# Antibody Fv variants against a gammaproteobacterial YcgL domain protein

The starting design is an antibody Fv that sits across helices, strands and loops of its target, the YcgL domain-containing protein BOV88_04830 from Gammaproteobacteria.

Target sequence: MHCWIYKSSRKQEMYLYLADQDGYDDLPEPLRQGFGKPSLVMNLELGSDRKLARVDAGQVLEALRVQGYFLQMPPDLEPDMDYGDRP

Starting design: VH: QVQLVQSGAEVKKPGASVKVSCKASGYTFTSYNIHWVRQAPGQGLEWMGRIYPPEGVTKYAPRLQDRVTMTRDTSTSTVYMELSSLRSEDTAVYYCARAKFNLIDYWGQGTTVTVSS VL: DVVMTQSPLSLPVTLGQPASISCKSSQSVQAPDEFTDLNWFQQRPGQSPRRLIYWTSYRDSGVPDRFSGSGSGTDFTLKISRVEAEDVGVYYCMQDLLTPYTFGQGTRLEIK

Computed backbone of the complex, before any changes:
Amino acid sequence: MHCWIYKSSRKQEMYLYLADQDGYDDLPEPLRQGFGKPSLVMNLELGSDRKLARVDAGQVLEALRVQGYFLQMPPDLEPDMDYGDRP
Amino acid sequence: QVQLVQSGAEVKKPGASVKVSCKASGYTFTSYNIHWVRQAPGQGLEWMGRIYPPEGVTKYAPRLQDRVTMTRDTSTSTVYMELSSLRSEDTAVYYCARAKFNLIDYWGQGTTVTVSS
Amino acid sequence: DVVMTQSPLSLPVTLGQPASISCKSSQSVQAPDEFTDLNWFQQRPGQSPRRLIYWTSYRDSGVPDRFSGSGSGTDFTLKISRVEAEDVGVYYCMQDLLTPYTFGQGTRLEIK
């Protein structure tokens, strides 16, 4: 699955993965307000075996299938618990 | 305008199967998941599962996963829900509903399925 | 499964007066991104459900501002500041954090 990774202007170490390159403006307004101006960091072809820095690629793929985005929170906001369909 | 048009009402006997269709129009079919939710007469809502149309990947409610199958046909923008081994307790209105961002935002008109001896 | 408990189940209200519906979850439905996966739907008589509120407090497009949602953790509230005749129907809360997604039992709002 191809995805686009954006950096938040509002919060350090917050990233947004999108399944649709032009999908940012379609996100719910509360999420866009919290994330701020998106800055494209990279795009890549994501497979379940892809090595990602702080997240499991399978988790990201699931989020992209379930909700069309994956929001990687800063380290102190990602507790060690099961988030169901919302990684 | 967004539309989710479901197939017509069905009357079935216990032990049979039913397949309900949900045809989408007015939006990009592959950009939204489709959920199925049912409502027994005079009762609340029960989530049955969802399908991701681009890949056909599904997630089912555990109570139903042995009997429910969801499929799609991207060429016709249509999702199908099949429920097998029907019981009288499966008598309900069956809704398809689309979701973006895992947020259900539009529901089909519903399909009444009656299971009776 | 996350159990969603609504109260009251029957809510007779005088036209023009406020209404309040409680929804309690058996466990937290707050997601890692600090949004809380709690939704409110309205089902008018003979109709399909319609989304009113998503992420606890955000009104869907076209929903009148007399509807508001609030809450955190496991305790959530839908308020109608001034009930109108068109508000008659059944209101459901729903969590969509953990599968199976689950609904409250419904609250029937009626004009008395």
């Amino acid at each position: 699955m191809h995805c686009w990774i954006y950096k938040s202007s509002r919060k350090q170490e917050m990233y947004l993965y999108l399944a649709d390159q032009d999908g940012y403006d379609d996100l719910p307004e509360p999420l866009r307000q919290g994330f701020g101006k998106p800055s494209l960091v990279m795009n890549l072809e994501l497979g379940s075996d892809r090595k990602l820095a702080r997240v499991d690629a399978g988790q990201v793929l699931e989020a992209l299938r379930v909700q069309g985005y994956f929001l990687q929170m800063p380290p102190d906001l990602e507790p060690d618990m099961d988030y169901g369909d919302r990684p | 305008q967004v539309q989710l048009v479901q197939s017509g009402a069905e009357v079935k006997k216990p032990g049979a199967s039913v397949k309900v269709s949900c045809k989408a129009s007015g939006y990009t079919f592959t950009s939204y998941n489709i959920h199925w939710v049912r409502q027994a007469p005079g009762q609340g809502l029960e989530w049955m599962g969802r399908i991701y149309p681009p890949e056909g990947v599904t997630k089912y409610a555990p109570r139903l996963q042995d009997r429910v199958t969801m499929t799609r046909d991207t060429s016709t923008s249509t999702v199908y829900m099949e429920l097998s081994s029907l019981r009288s307790e499966d008598t309900a209105v069956y809704y398809c509903a689309r979701a973006k961002f895992n947020l259900i935002d539009y529901w089909g008109q519903g399909t009444t399925v009656t299971v009776s001896s | 499964d996350v159990v969603m408990t609504q109260s009251p189940l029957s809510l007779p209200v005088t036209l023009g007066q406020p209404a309040s519906i409680s929804c309690k979850s058996s466990q937290s439905v707050q997601a890692p991104d600090e949004f809380t996966d709690l939704n409110w739907f309205q089902q008018r008589p003979g109709q399909s459900p319609r989304r009113l509120i998503y992420w606890t407090s955000y009104r869907d497009s076209g929903v009148p501002d007399r509807f508001s949602g609030s809450g955190s953790g496991t305790d959530f509230t839908l308020k109608i500041s001034r009930v109108e005749a068109e508000d008659v129907g059944v209101y459901y809360c729903m969590q969509d954090l953990l599968t199976p997604y689950t609904f409250g039992q419904g609250t029937r709002l009626e004009i008395k």

All structures and outcomes are computed predictions, and none has been checked by experiment. Binder residues are labelled heavy or light and numbered sequentially along each chain.

Heavy Asn33, Arg50, Tyr52 and Glu55 meet the helix bearing target Glu62, Arg65 and Val66, while heavy Phe101 lies against target Asp26, Leu27, Pro28 and Tyr69. Light Phe35, Tyr54, Trp55 and Tyr58 gather around target Pro30. Other residues of CDR-L1 and CDR-L3 reach the target's C-terminal tail, including Asp85 and Arg86.

Each mutant is made from, and compared with, the working design, meaning the best-ranked sequence so far.

## 1. Light Gln30→Leu

Light Gln30→Leu, in CDR-L1, outperforms the start in silico and becomes the working design. Neither side chain keeps a consistent contact with the target. Elsewhere, light Asp33 gains a hydrogen bond to target Tyr69, and light Tyr101 loses one to target Asp85. No direct contact explains the improvement.

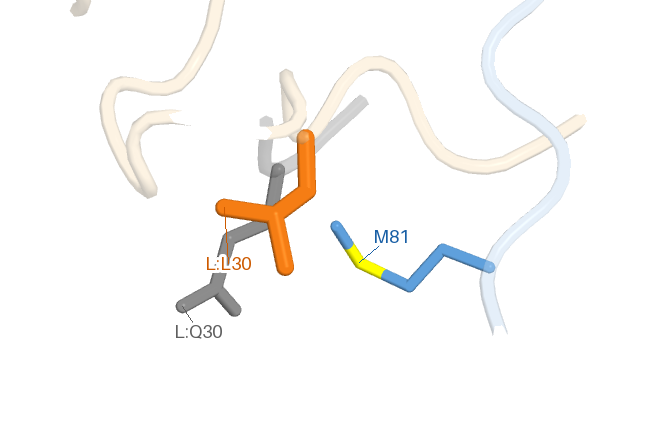
Light Gln30→Leu is shown with target Met81, with the old side chain gray, the new one orange and the target residue blue. Throughout, dashed lines are the polar contacts of just the one model drawn; only those that persist from model to model count as bonds in the text.

## 2. Heavy Asn102→Gly

Heavy Asn102→Gly, in CDR-H3, ranks far worse and is dropped. The asparagine rests against target Val66 and Gln67, whereas the mutant cannot be placed reliably on the target. Glycine removes the side chain and frees the backbone, either of which may unsettle the loop in this sequence context.

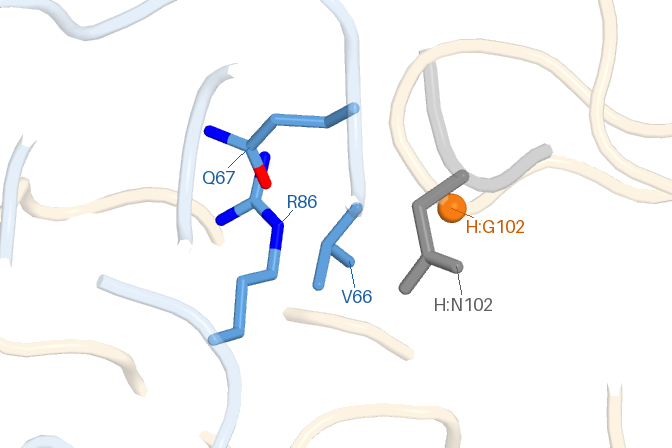
Heavy Asn102→Gly is laid onto the earlier design's pose, with target Val66, Gln67 and Arg86.

## 3. Heavy Phe101→Pro

Heavy Phe101→Pro, also in CDR-H3, is predicted to impair binding severely and is not kept. Phenylalanine spans target Asp26, Leu27, Pro28 and Tyr69. Proline retains the latter pair and touches target Gln67, while light Tyr54 picks up target Pro30. The smaller ring probably cannot fill the space the aromatic side chain occupies.

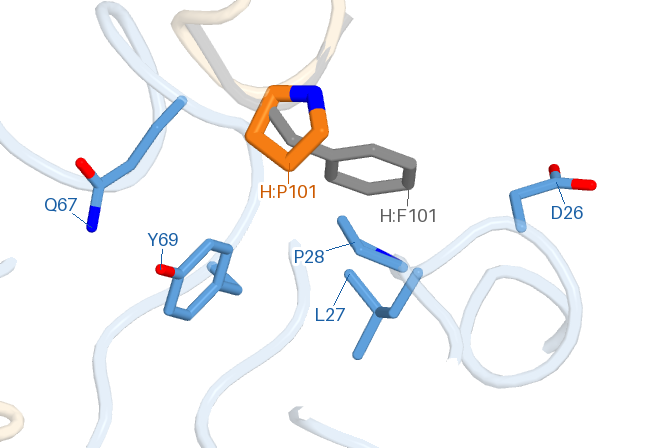
Heavy Phe101→Pro appears with target Asp26, Leu27, Pro28, Gln67 and Tyr69.

## 4. Light Phe35→Ile

With light Phe35→Ile in CDR-L1, the mutant underperforms badly in silico, so the working design stands. Phenylalanine covers target Pro30 and Leu31, but with isoleucine the binding arrangement becomes uncertain. Both residues are hydrophobic, which suggests that this patch needs the reach or flat face of the ring.

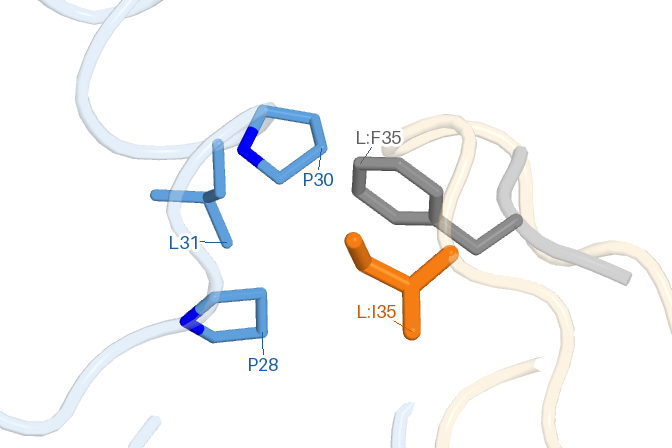
Light Phe35→Ile is drawn with target Pro28, Pro30 and Leu31.

## 5. Heavy Asn102→Gly + light Asp37→Lys

Heavy Asn102→Gly + light Asp37→Lys ranks better, and both mutations enter the working design. Glycine only grazes target Val66 and Gln67, where asparagine sat closely. In CDR-L1, the aspartate's salt bridge to target Arg86 gives way to a hydrogen bond from lysine to target Tyr69. Contact with target Pro30 passes from light Trp55 to light Tyr54.

Glycine alone ranks far worse in mutant 2, so lysine makes the difference here, plausibly by anchoring the loop to a strand of the target instead of its tail. Whether glycine adds anything is unknown.

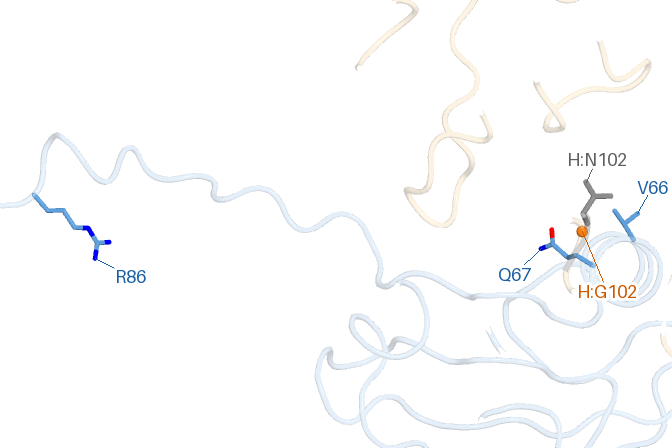
Heavy Asn102→Gly is shown with target Val66, Gln67 and Arg86.

## 6. Heavy Phe101→Pro + light Asp33→Asn

Heavy Phe101→Pro + light Asp33→Asn ranks far worse, and neither mutation is retained. Proline keeps target Asp26, Leu27 and Tyr69 but loses Pro28, which heavy Leu103 takes up. In CDR-L1, aspartate hydrogen-bonds to target Tyr69 and touches Leu71, whereas asparagine meets target Met73 in place of light Glu34. New hydrogen bonds to target Asp20 and Gln67 apparently do not compensate. Proline is a likely contributor, given mutant 3, but the asparagine's share is unresolved.

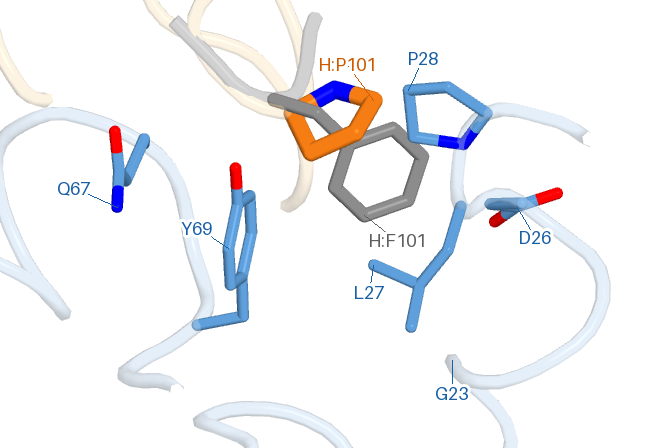
Heavy Phe101→Pro is seen with target Gly23, Asp26, Leu27, Pro28, Gln67 and Tyr69.

## 7. Heavy Gly102→Thr

Heavy Gly102→Thr is predicted to improve binding and is carried forward. Where glycine skims target Val66 and Gln67, threonine rests on target Pro28. Its CDR-H3 neighbours also engage more fully: heavy Phe101 gains a main-chain hydrogen bond with target Gln67 and contact with Gly68, and heavy Leu103 reaches target Val66. The β-branched side chain may steady the loop as well as adding surface.

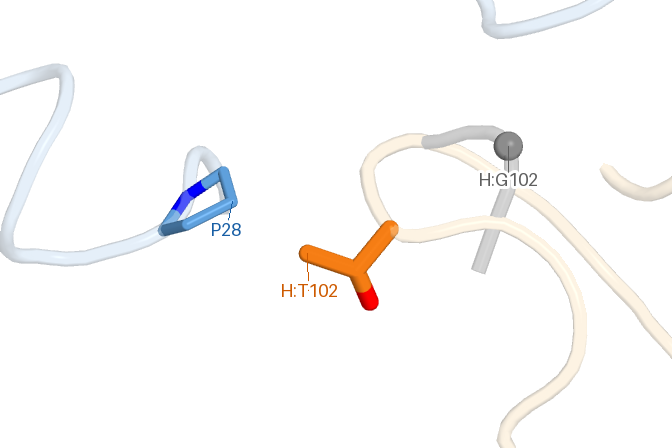
Heavy Gly102→Thr appears with target Pro28, with the old binder laid onto the new pose.

## 8. Light Tyr58→Phe

Light Tyr58→Phe, in CDR-L2, leaves the ranking essentially unchanged, and tyrosine stays. Either ring lies against target Pro30, so the hydroxyl appears to contribute little.

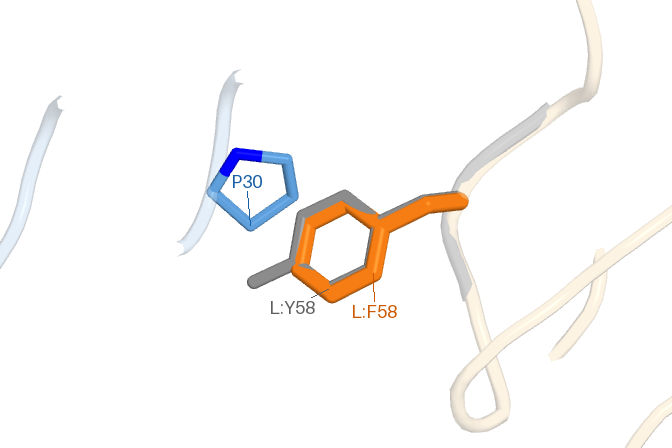
Light Tyr58→Phe is drawn with target Pro30.

## 9. Light Lys37→Ser

Light Lys37→Ser underperforms in silico by a wide margin and is discarded. Lysine donates a hydrogen bond to target Tyr69, and no dependable complex emerges with serine. Although serine can also form hydrogen bonds, it is probably too short to span this gap.

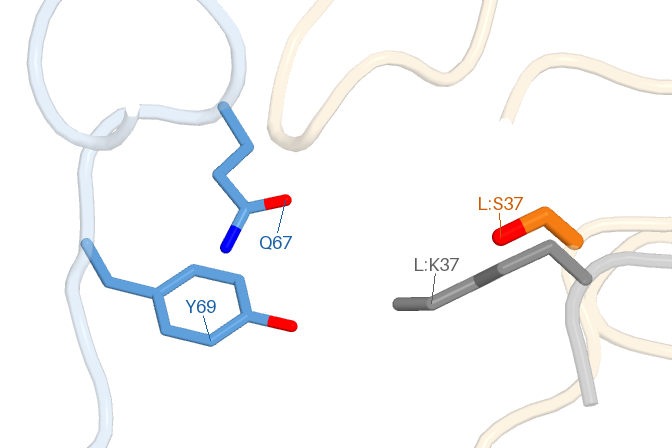
Light Lys37→Ser is shown with target Gln67 and Tyr69.

## 10. Heavy Phe101→Pro

Heavy Phe101→Pro, now beside heavy Thr102, ranks worse and is set aside. Proline holds target Leu27 and Pro28 but gives up Asp26, Gly68, Tyr69 and the main-chain hydrogen bond with Gln67. Heavy Leu103 also loses target Val66 and Gln67. Proline is small, lacks an amide hydrogen and restricts the backbone, so it may both cover less surface and distort the loop.

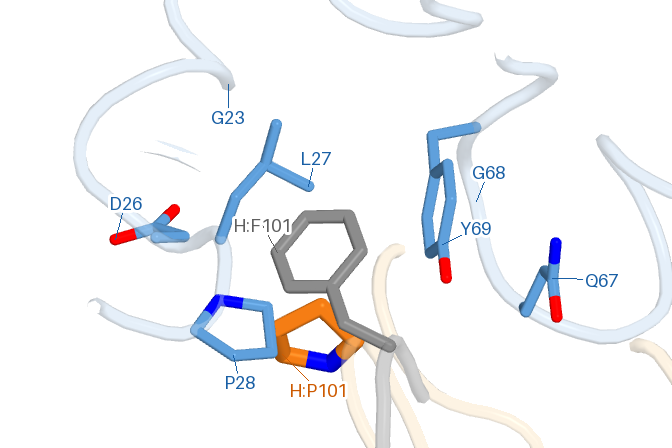
Heavy Phe101→Pro appears with target Gly23, Asp26 to Pro28, and Gln67 to Tyr69.

## 11. Heavy Glu55→Gln

In CDR-H2, heavy Glu55→Gln is predicted to impair binding greatly, so glutamate remains. Glutamate lies along target Arg65 and forms a salt bridge with it, while glutamine merely brushes target Met1 and Arg65. CDR-H3 contacts shift too: heavy Thr102 trades target Pro28 for Val66 and Gln67, and heavy Lys100 pairs with target Asp26. Because glutamine and glutamate are similar in size, the lost charge is the likely cause.

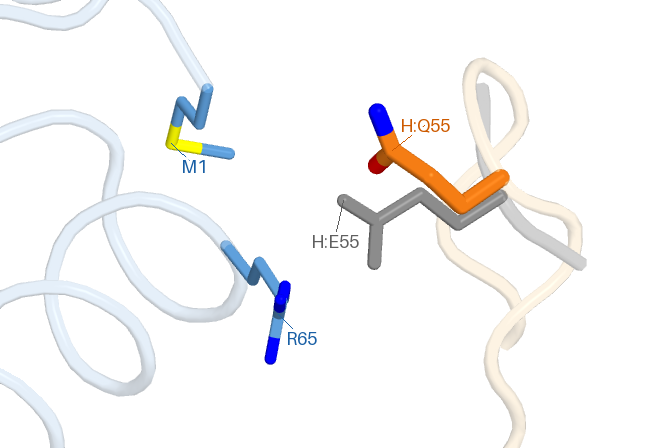
Heavy Glu55→Gln is seen with target Met1 and Arg65.

## 12. Light Trp55→Tyr

Light Trp55→Tyr, in CDR-L2, ranks far worse and is not adopted. Tryptophan covers target Pro28, Pro30 and Leu31. Tyrosine keeps the prolines, loses the leucine and hydrogen-bonds to target Tyr69, which loses its bond from light Lys37. Heavy Glu55 and Leu103 also lose packing against target Arg65 and Gln67, respectively. The broader indole seems to suit this nonpolar patch, and the new hydroxyl may compete with the lysine.

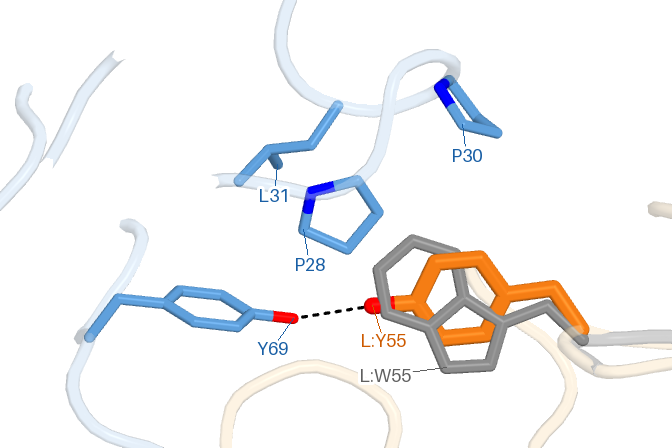
Light Trp55→Tyr is drawn with target Pro28, Pro30, Leu31 and Tyr69.

## 13. Light Leu98→Asn

Light Leu98→Asn, in CDR-L3, ranks about level with the working design and is not kept. Leucine has no persistent partner, and asparagine makes only glancing contact with target Asp82 and Gly84, consistent with a peripheral position.

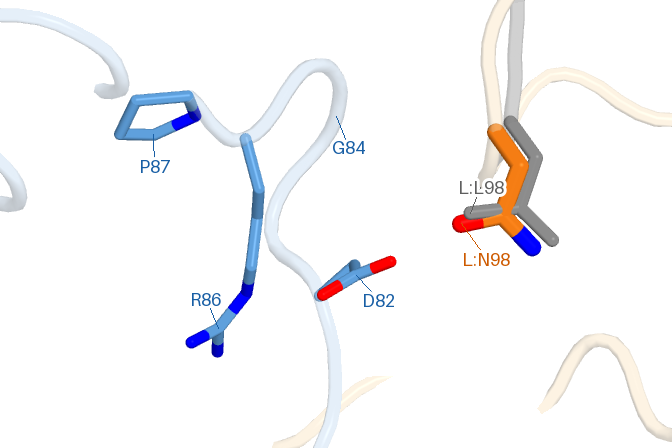
Light Leu98→Asn is shown with target Asp82, Gly84, Arg86 and Pro87.

## 14. Heavy Lys100→Arg + heavy Phe101→Pro

Heavy Lys100→Arg + heavy Phe101→Pro underperforms in silico, and both mutations are dropped. Lysine scarcely reaches target Val66 and Gln67, whereas arginine lies against target Gln67 and Gly68 and hydrogen-bonds to the backbone of target Leu64. Proline keeps target Leu27, Pro28 and Tyr69 but loses Asp26, Gly68 and the bond with Gln67. Proline alone also ranks worse in mutant 10, so the arginine's added contacts appear insufficient to offset it.

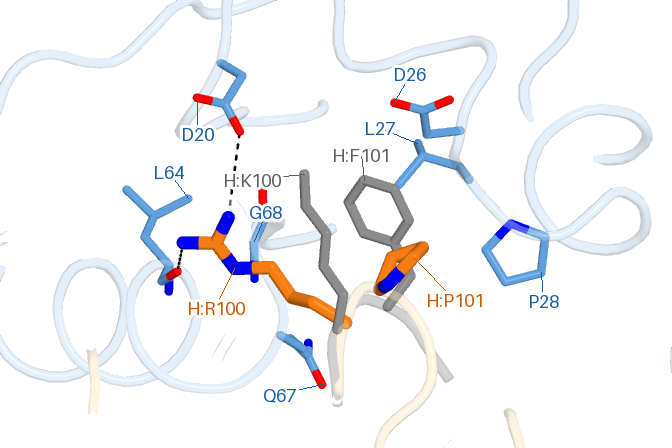
Heavy Lys100→Arg + heavy Phe101→Pro appears with target Asp20, Asp26 to Pro28, Leu64, Gln67 and Gly68.

## 15. Light Lys37→Gly

Light Lys37→Gly is predicted to impair binding sharply, and lysine is retained. The side chain that bonds to target Tyr69 is gone, and the mutant has no well-defined placement. As with serine, the result suggests a need for lysine's length, its charge or both.

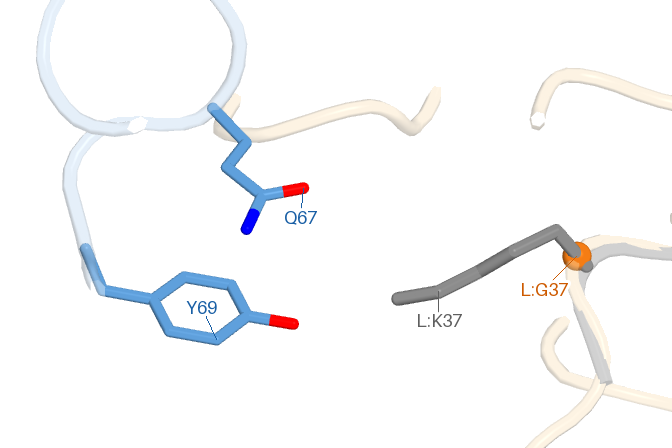
Light Lys37→Gly is laid onto the earlier design's pose, with target Gln67 and Tyr69.

## 16. Light Leu98→Phe

Light Leu98→Phe makes no appreciable difference in silico, so leucine stays. Neither residue engages the target consistently, and the extra aromatic surface presumably goes unused.

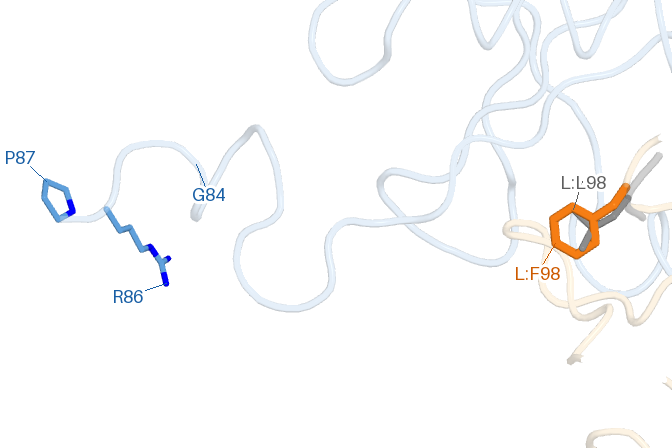
Light Leu98→Phe is seen with target Gly84, Arg86 and Pro87.

## 17. Heavy Leu103→Thr + light Phe35→Ile

Heavy Leu103→Thr + light Phe35→Ile ranks worse, leaving the working design as it is. In CDR-H3, threonine gives up the leucine's contacts with target Val66 and Gln67. Isoleucine leaves target Pro30 and Leu31 and only grazes Tyr69. Light Lys37 switches its hydrogen bond from target Tyr69 to Gln67, and heavy Phe101 loses its main-chain bond to that glutamine. Both mutations remove nonpolar contact, so either could contribute.

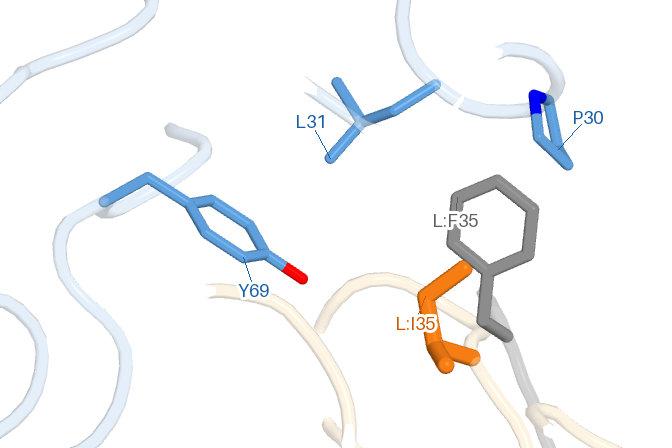
Light Phe35→Ile is drawn with target Pro30, Leu31 and Tyr69.

## Final design

Mutant 7 is the best overall. It carries light Gln30→Leu + light Asp37→Lys + heavy Asn102→Thr, ranks far better than the start and has a confidently predicted interface.

Final sequence: VH: QVQLVQSGAEVKKPGASVKVSCKASGYTFTSYNIHWVRQAPGQGLEWMGRIYPPEGVTKYAPRLQDRVTMTRDTSTSTVYMELSSLRSEDTAVYYCARAKFTLIDYWGQGTTVTVSS VL: DVVMTQSPLSLPVTLGQPASISCKSSQSVLAPDEFTKLNWFQQRPGQSPRRLIYWTSYRDSGVPDRFSGSGSGTDFTLKISRVEAEDVGVYYCMQDLLTPYTFGQGTRLEIK

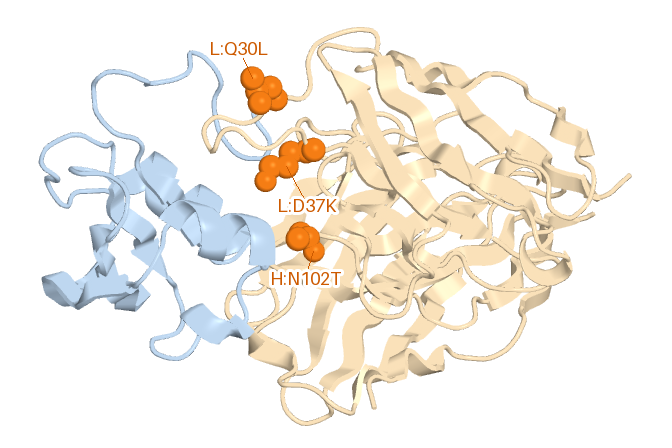
The whole final complex shows the target in pale blue, the binder in pale orange and the side chains that differ from the start as orange spheres.

## What the target wants from a binder

The predictions favor a binder that covers the target's nonpolar Leu27–Leu31 stretch and engages its Glu62–Tyr69 segment. The starting contacts with the target's tail are absent from the final interface and appear dispensable.

The nonpolar stretch is best served by large aromatic side chains: heavy Phe101, light Phe35 and light Trp55. Every mutant with proline, isoleucine or tyrosine at those respective positions ranks worse or far worse, so these replacements are best avoided.

Among polar contacts, the predictions favor a negative charge at heavy 55, opposite target Arg65, and a long hydrogen-bond donor, lysine, at light 37, reaching target Tyr69. Neutralizing the former or shortening the latter to serine or glycine carries a large predicted cost. Heavy Asn33, Arg50 and Tyr52 also meet the target's helix but are untested.

Threonine is preferred to glycine at heavy 102, where the effect of glycine seems to depend on the residue at light 37. Heavy Leu103 and light Asp33 are reasonable to keep, although neither is varied alone. Leucine is favored at light 30 without a clear structural reason. There is more freedom at light 58, which accepts tyrosine or phenylalanine, and at light 98, where polar and aromatic replacements leave predicted binding about the same.